Editing a nanobody against a bacterial phosphoesterase

The target is a bacterial phosphoesterase, possibly one domain of a larger protein. Its site spans several strands and adjoining loops, where aromatic and aliphatic side chains lie among lysines and exposed backbone. The binder is a 118-residue nanobody, numbered sequentially rather than by an antibody scheme. All structures and binding outcomes here are predictions, with no experiment behind them.

Target sequence: MKKLAVISDIHDNLANLDKALQYILKKTEVNYLIFTGDGQSFEVWQKIDQLPFPTFGAIGNADVTLVDRLKDLKNIKIFDPLGKIEIANRKIIFNHYPDIVKQALNSTEKKYDLALHGHTHQPWEEYYQGTRILNPGNIANLLYSPSFALIDLDDMKSKLIFLNEI

Starting binder: QVQLQESGGGLVQAGGSLRLSCAASGTISEFFYAGWYRQAPGKERELVAGINLTGSAYYADSVKSRFTISRDNAKNTVYLQMNSLKPEDTAVYYCAAFSLEEPSYEYWGQGTQVTVSS

Co-folded model of the target and the binder:
Amino acid sequence: MKKLAVISDIHDNLANLDKALQYILKKTEVNYLIFTGDGQSFEVWQKIDQLPFPTFGAIGNADVTLVDRLKDLKNIKIFDPLGKIEIANRKIIFNHYPDIVKQALNSTEKKYDLALHGHTHQPWEEYYQGTRILNPGNIANLLYSPSFALIDLDDMKSKLIFLNEI
Amino acid sequence: QVQLQESGGGLVQAGGSLRLSCAASGTISEFFYAGWYRQAPGKERELVAGINLTGSAYYADSVKSRFTISRDNAKNTVYLQMNSLKPEDTAVYYCAAFSLEEPSYEYWGQGTQVTVSS
């Protein structure tokens, strides 16, 4: 069984990040994590960089001033402009922005199993040109209740985890 | 081509110890993450332990305090020290790793059998 955690839009809320990561590390069997951006502080990125499983990231609008410092992180693999990974035989693309993800789907004949984004802070799921697009919501507790997503890569079922319910 | 090769499996009595090794061969010599999985007959493959490039480690609850994962970056090799082995640890153990190349791709070994007799 292979599980993916997807987090986004932390905006320097270290307390909520710690709560999410403790749940992921202690209460789930997550094998991979994708962070779709907007950590806002270097400290957020450092905490994610310390995770003991494969971790992949995208740069969000709140991270622009951090880009040079983020190059010092050793464990997280950060993608710009587009994340492309293959894990558990699933082809996944991601970016912070939903329009960048849709643009990538328009410009390729390849099929992807999953596309991920953040930015809007709203947990969201849709199909676009045969590919599932998912936003895990925001950790920050901005605009919408804080959440993240867990995805089972064997059957592609997803579960939204609200921080107030853990 | 990158290939992962496990070694160190075998038959051991309960309470004993084994050390598994996973070495990369071929043209890629670096991983940013490596992990050990196991699969017992009739069960799903499960993650046992994982380690990132800087040495932070994860352990499944069933093996905490008994198993230790480590890596030797100079040799591009990952180890699993298994102490206080139980019959329940009997399984095929697989090494998996991610290369630093793009796109990121997960490589798997062929597996090594560990059998713990009571």

Initially, the binder's CDR1 residues Phe32 and Tyr33 and CDR3 residue Phe98 surround target Pro54. CDR2 hydrogen-bonds to target Leu51 and Asn75, while the framework meets the target's N-terminus. Each candidate is built on and compared with the reference, the best design so far. Edits always name binder residues.

Candidate p.Phe98Ala + p.Glu101Asp + p.Glu102Asn behaves as a severely compromised binder in the prediction. In the reference, Phe98 lies against target Tyr32, Pro54, Phe56 and Ile87, while the CDR3 glutamates make little or no contact. The candidate has no reliable pose, plausibly because alanine leaves that hydrophobic patch uncovered.

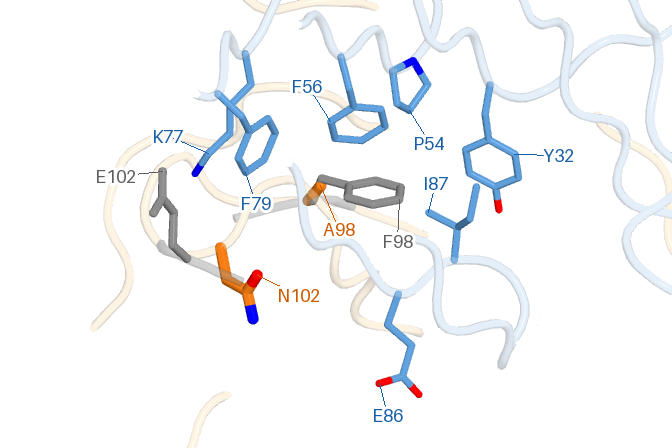
p.Phe98Ala and p.Glu102Asn, laid onto the reference pose near target Tyr32, Phe56 and Lys77, with old side chains gray, new ones orange and target residues blue. These views use one predicted model apiece and draw its polar contacts as dashes; the discussion ignores those that don't recur across predictions.

For binding the target, p.Phe32Trp + p.Leu53Ile + p.Ser104Tyr is predicted to be inferior to the reference. Phe32 normally rests on target Pro54 and Phe56, the Leu53 backbone bonds to target Asn75, and CDR3's Ser104 only grazes the surface. The larger rings may crowd the interface, but the new placement is too uncertain to tell.

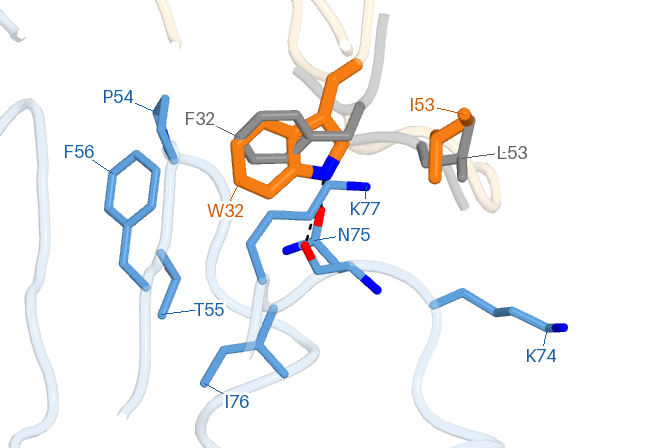
p.Phe32Trp and p.Leu53Ile beside target Pro54, Phe56 and Asn75.

Computed against the reference, p.Ile51Trp + p.Tyr58Arg + p.Phe98Glu is strongly negative for binding. In CDR2, Tyr58 covers target Pro52 and Ile51 brushes it. No dependable pose emerges after the edits. Putting a carboxylate on Phe98's hydrophobic patch is a likely cost, though either CDR2 edit could contribute.

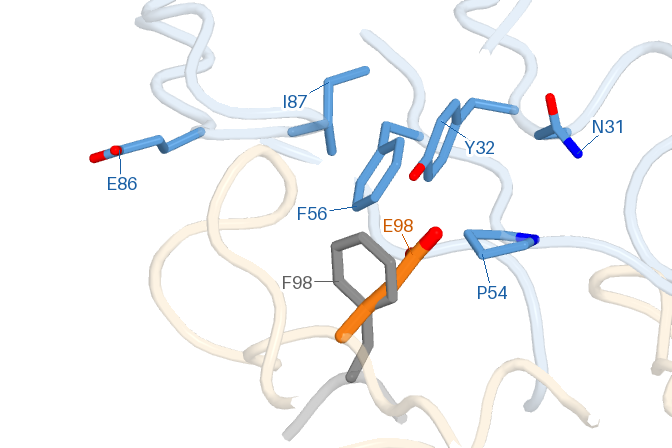
p.Phe98Glu laid onto the reference pose among target Tyr32, Pro54, Phe56 and Ile87.

Against the reference, p.Tyr33Arg + p.Gly50Asp is predicted to leave a much poorer binder. Tyr33 sits on target Pro52, Phe53 and Pro54, with CDR2's Gly50 at the edge of that proline-rich stretch. Both edits bring charge to a largely nonpolar surface, which may be why the binder cannot be placed with confidence.

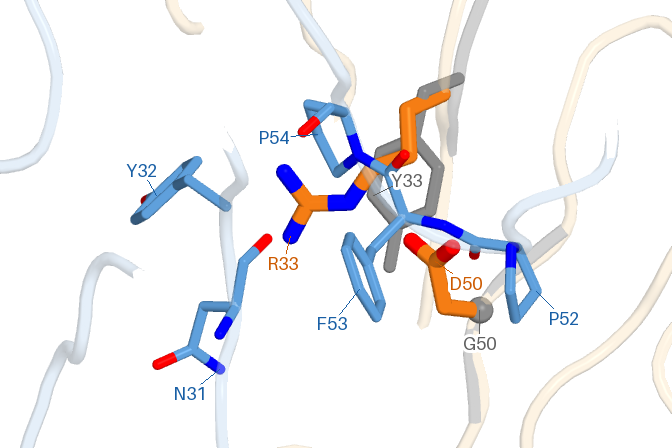
p.Tyr33Arg and p.Gly50Asp laid onto the reference pose by target Pro52, Phe53 and Pro54.

As modelled, p.Phe32Leu + p.Glu102Ala is a loss for binding. Leucine stays hydrophobic but lacks the flat ring that meets target Pro54 and Phe56. With Glu102 only skimming target Lys77 and Phe79, the lost ring is the likelier cause, although the pose is unresolved.

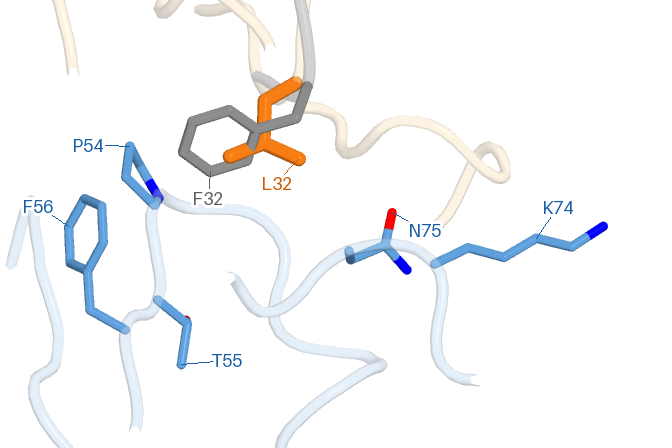
p.Phe32Leu near target Pro54 and Phe56.

Candidate p.Thr54Asn + p.Glu101Tyr is modelled as a badly weakened binder. CDR2's Thr54 touches target Lys74 and hydrogen-bonds to target Asn75 through both backbone and side chain, whereas Glu101 has no steady partner. Asparagine may misalign those bonds, or tyrosine may disturb CDR3; no trustworthy pose is available to decide.

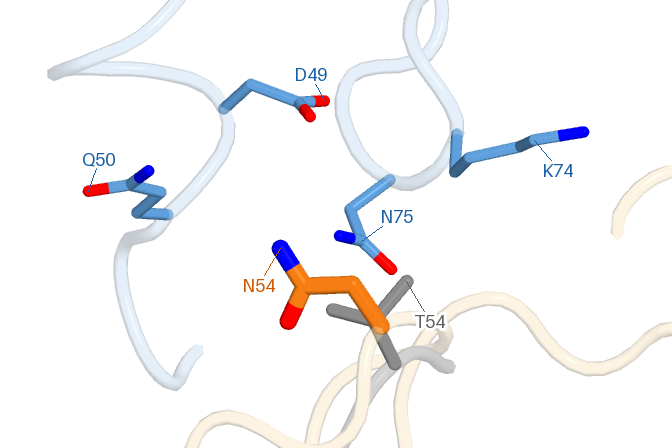
p.Thr54Asn beside target Lys74 and Asn75.

In binding terms, p.Tyr33Phe + p.Ser104Pro is expected to fall below the reference. Position 33 keeps a ring for target Pro52 to Pro54 but loses its hydrogen-bonding group. Proline removes a backbone NH and constrains CDR3 near target Glu86. Either could explain why the prediction settles on no clear arrangement.

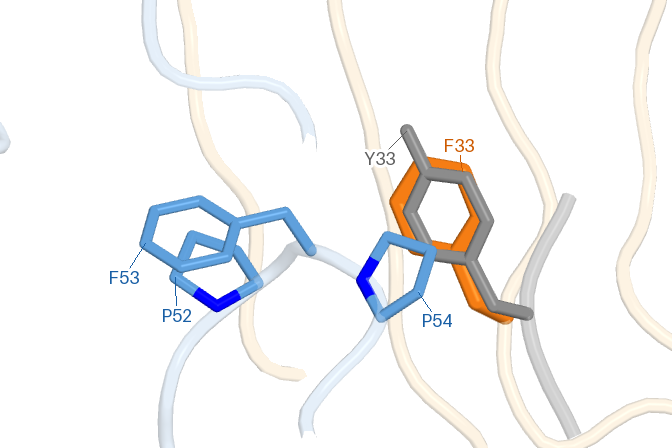
p.Tyr33Phe by target Pro52, Phe53 and Pro54.

The computed outcome of p.Phe32Trp + p.Tyr33Arg is sharply negative for binding. Both CDR1 rings around target Pro54 are replaced, one by a bulkier ring and one by a charge, and the pose becomes uncertain. Each edit has appeared in an earlier losing candidate, but neither has been tested alone.

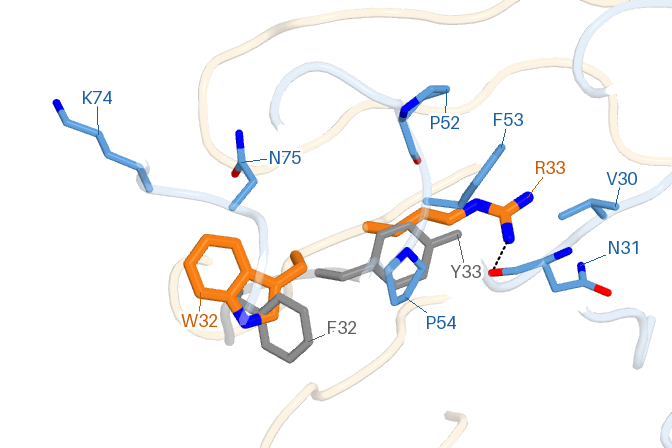
p.Phe32Trp and p.Tyr33Arg near target Pro52, Phe53 and Pro54.

Relative to the reference, p.Tyr58Gln + p.Glu102Val is predicted to give a better binder. Gln58 keeps tyrosine's contact with target Pro52 and adds a hydrogen bond to its backbone, a plausible source of the gain. Val102 remains peripheral. Binder Phe32, Leu53 and Pro103 pick up target Lys77, Lys74 and Lys84 respectively, while binder Asn52 loses contact with Pro52. Both edits enter the reference.

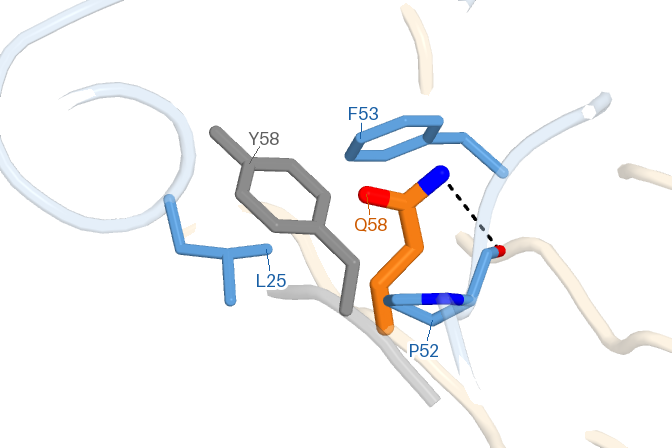
p.Tyr58Gln beside target Pro52 and Phe53.

By prediction, p.Tyr33Trp + p.Phe98Trp is a large gain for binding. Trp33 still covers target Phe53 and Pro54 and now hydrogen-bonds to the Pro52 backbone, a role suited to its indole NH. Trp98 meets the same hydrophobic residues as phenylalanine. Binder Ser56 gains a bond to the target Gln50 backbone, and binder Pro103 moves from target Lys84 to Lys77. These changes apparently outweigh a lost backbone bond between binder Ser104 and Lys84, and the approach of framework Glu44 to the like-charged target Asp154. Both tryptophans carry forward.

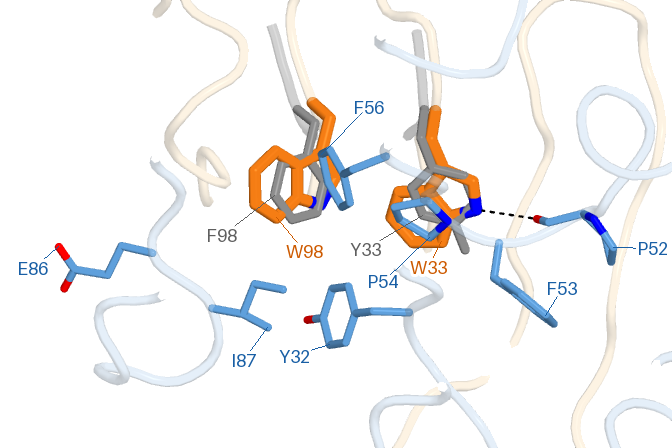
p.Tyr33Trp and p.Phe98Trp against target Tyr32, Pro52, Pro54, Phe56 and Ile87.

Candidate p.Thr54Ser + p.Ser104Gly comes out as a weaker binder in the model. Ser54 keeps the hydrogen bonds to target Asn75 but loses threonine's packing there and on Lys74. Gly104 retains a backbone bond to target Glu86 but has no hydroxyl for the Lys84 backbone. Binder Ser56 also releases target Gln50. These small losses may add up.

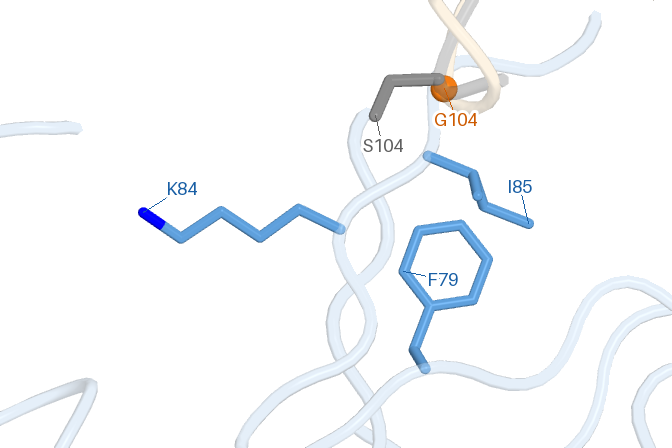
p.Ser104Gly near target Phe79, Lys84 and Ile85.

For target binding, p.Phe32Tyr + p.Leu53Lys is predicted to be far inferior to the reference. Phe32 now lies against target Phe56 and Lys77, and Leu53 against target Lys74. The added hydroxyl may fit poorly, and a lysine could be repelled by its target counterparts, but no credible pose supports either explanation.

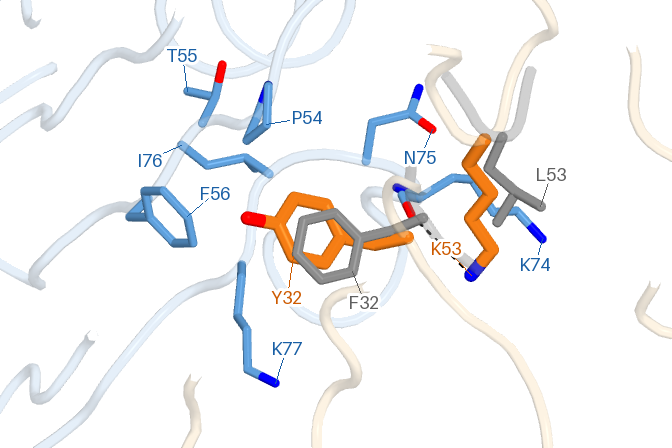
p.Phe32Tyr and p.Leu53Lys near target Phe56, Lys74 and Lys77.

Computed against the reference, p.Thr54Ser + p.Ala57Thr + p.Tyr105Arg is about flat for binding. Ser54 again keeps its bonds to target Asn75 while the packing and the Ser56 bond disappear. Position 57 in CDR2 and position 105 in CDR3 only brush target Pro52 and Glu86 respectively, before and after, so arginine gains no salt bridge. The reference stays.

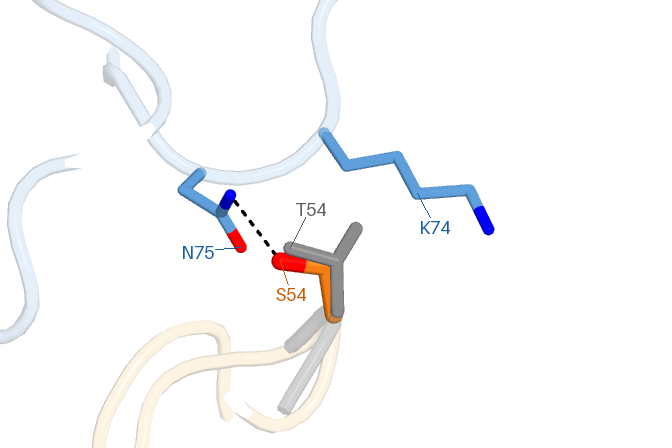
p.Thr54Ser beside target Lys74 and Asn75.

Against the reference, p.Thr54Ser + p.Leu100Ala is predicted to leave binding essentially unchanged. Serine makes the same trade as before, and CDR3 position 100 has only glancing contact with target Lys77 as either residue. The threonine methyl therefore seems to matter little while the Asn75 bonds survive. Neither edit is kept.

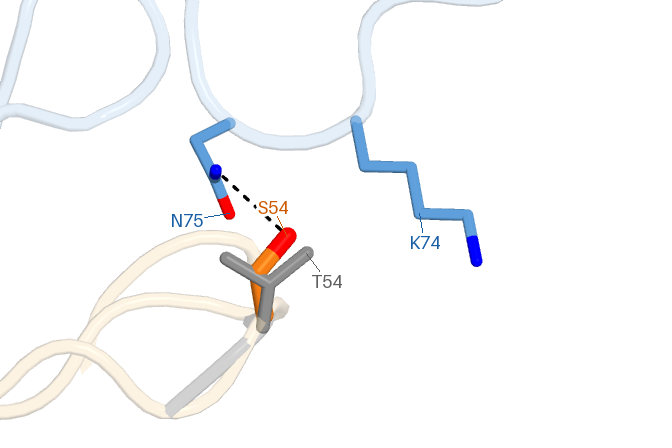
p.Thr54Ser with target Lys74 and Asn75.

On the modelled evidence, p.Ser56Asn + p.Trp98Phe + p.Ser104Gly is a gain for binding. Asn56 stays on target Pro52 without serine's bond to Gln50, Phe98 covers the same patch as tryptophan, and Gly104 keeps only the backbone bond to target Glu86. Binder Leu100 and framework Trp108 gain packing on target Lys77 and Lys2 respectively. The edited residues' own contacts do not explain the improvement, and glycine's earlier appearance in a loss suggests that context matters. All three edits are kept.

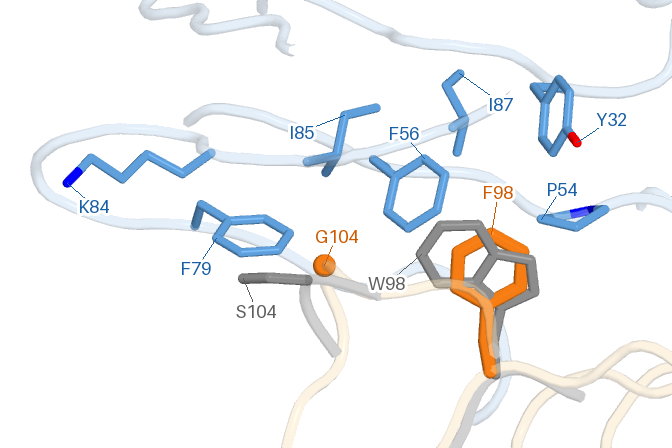
p.Trp98Phe and p.Ser104Gly near target Tyr32, Phe56, Lys84 and Ile87.

This reference is the best design overall, with a confidently modelled interface and far better predicted binding than the start. Its net edits are p.Tyr33Trp + p.Ser56Asn + p.Tyr58Gln + p.Glu102Val + p.Ser104Gly.

Final binder: QVQLQESGGGLVQAGGSLRLSCAASGTISEFFWAGWYRQAPGKERELVAGINLTGNAQYADSVKSRFTISRDNAKNTVYLQMNSLKPEDTAVYYCAAFSLEVPGYEYWGQGTQVTVSS

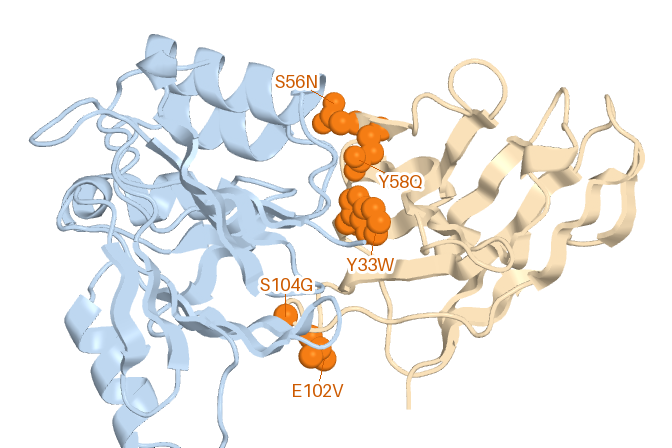
The final complex, with the target pale blue, the binder pale orange and side chains differing from the start as orange spheres.

The predictions favor an aromatic core on this target: binder Phe32 against target Phe56 and Lys77, Trp33 over Phe53 and Pro54 with a bond to the Pro52 backbone, and phenylalanine or tryptophan at 98 over Tyr32, Pro54, Phe56 and Ile87. In CDR2 they favor Asn52 bonded to target Leu51, Leu53 beside Lys74, a small hydroxyl residue at 54 for Asn75, and glutamine at 58 beside Pro52. CDR3 adds a backbone bond from 104 to target Glu86 and a bond from Glu106 to Tyr32, while framework Tyr37 and Trp108 hold target Lys2. Binder positions 57, 100, 102 and 105 appear more tolerant. Since every edit was tested with others, the cautions are inferences: avoid charge at 33 or 98, alanine at 98, replacing Phe32, lysine at 53, asparagine at 54 and proline at 104.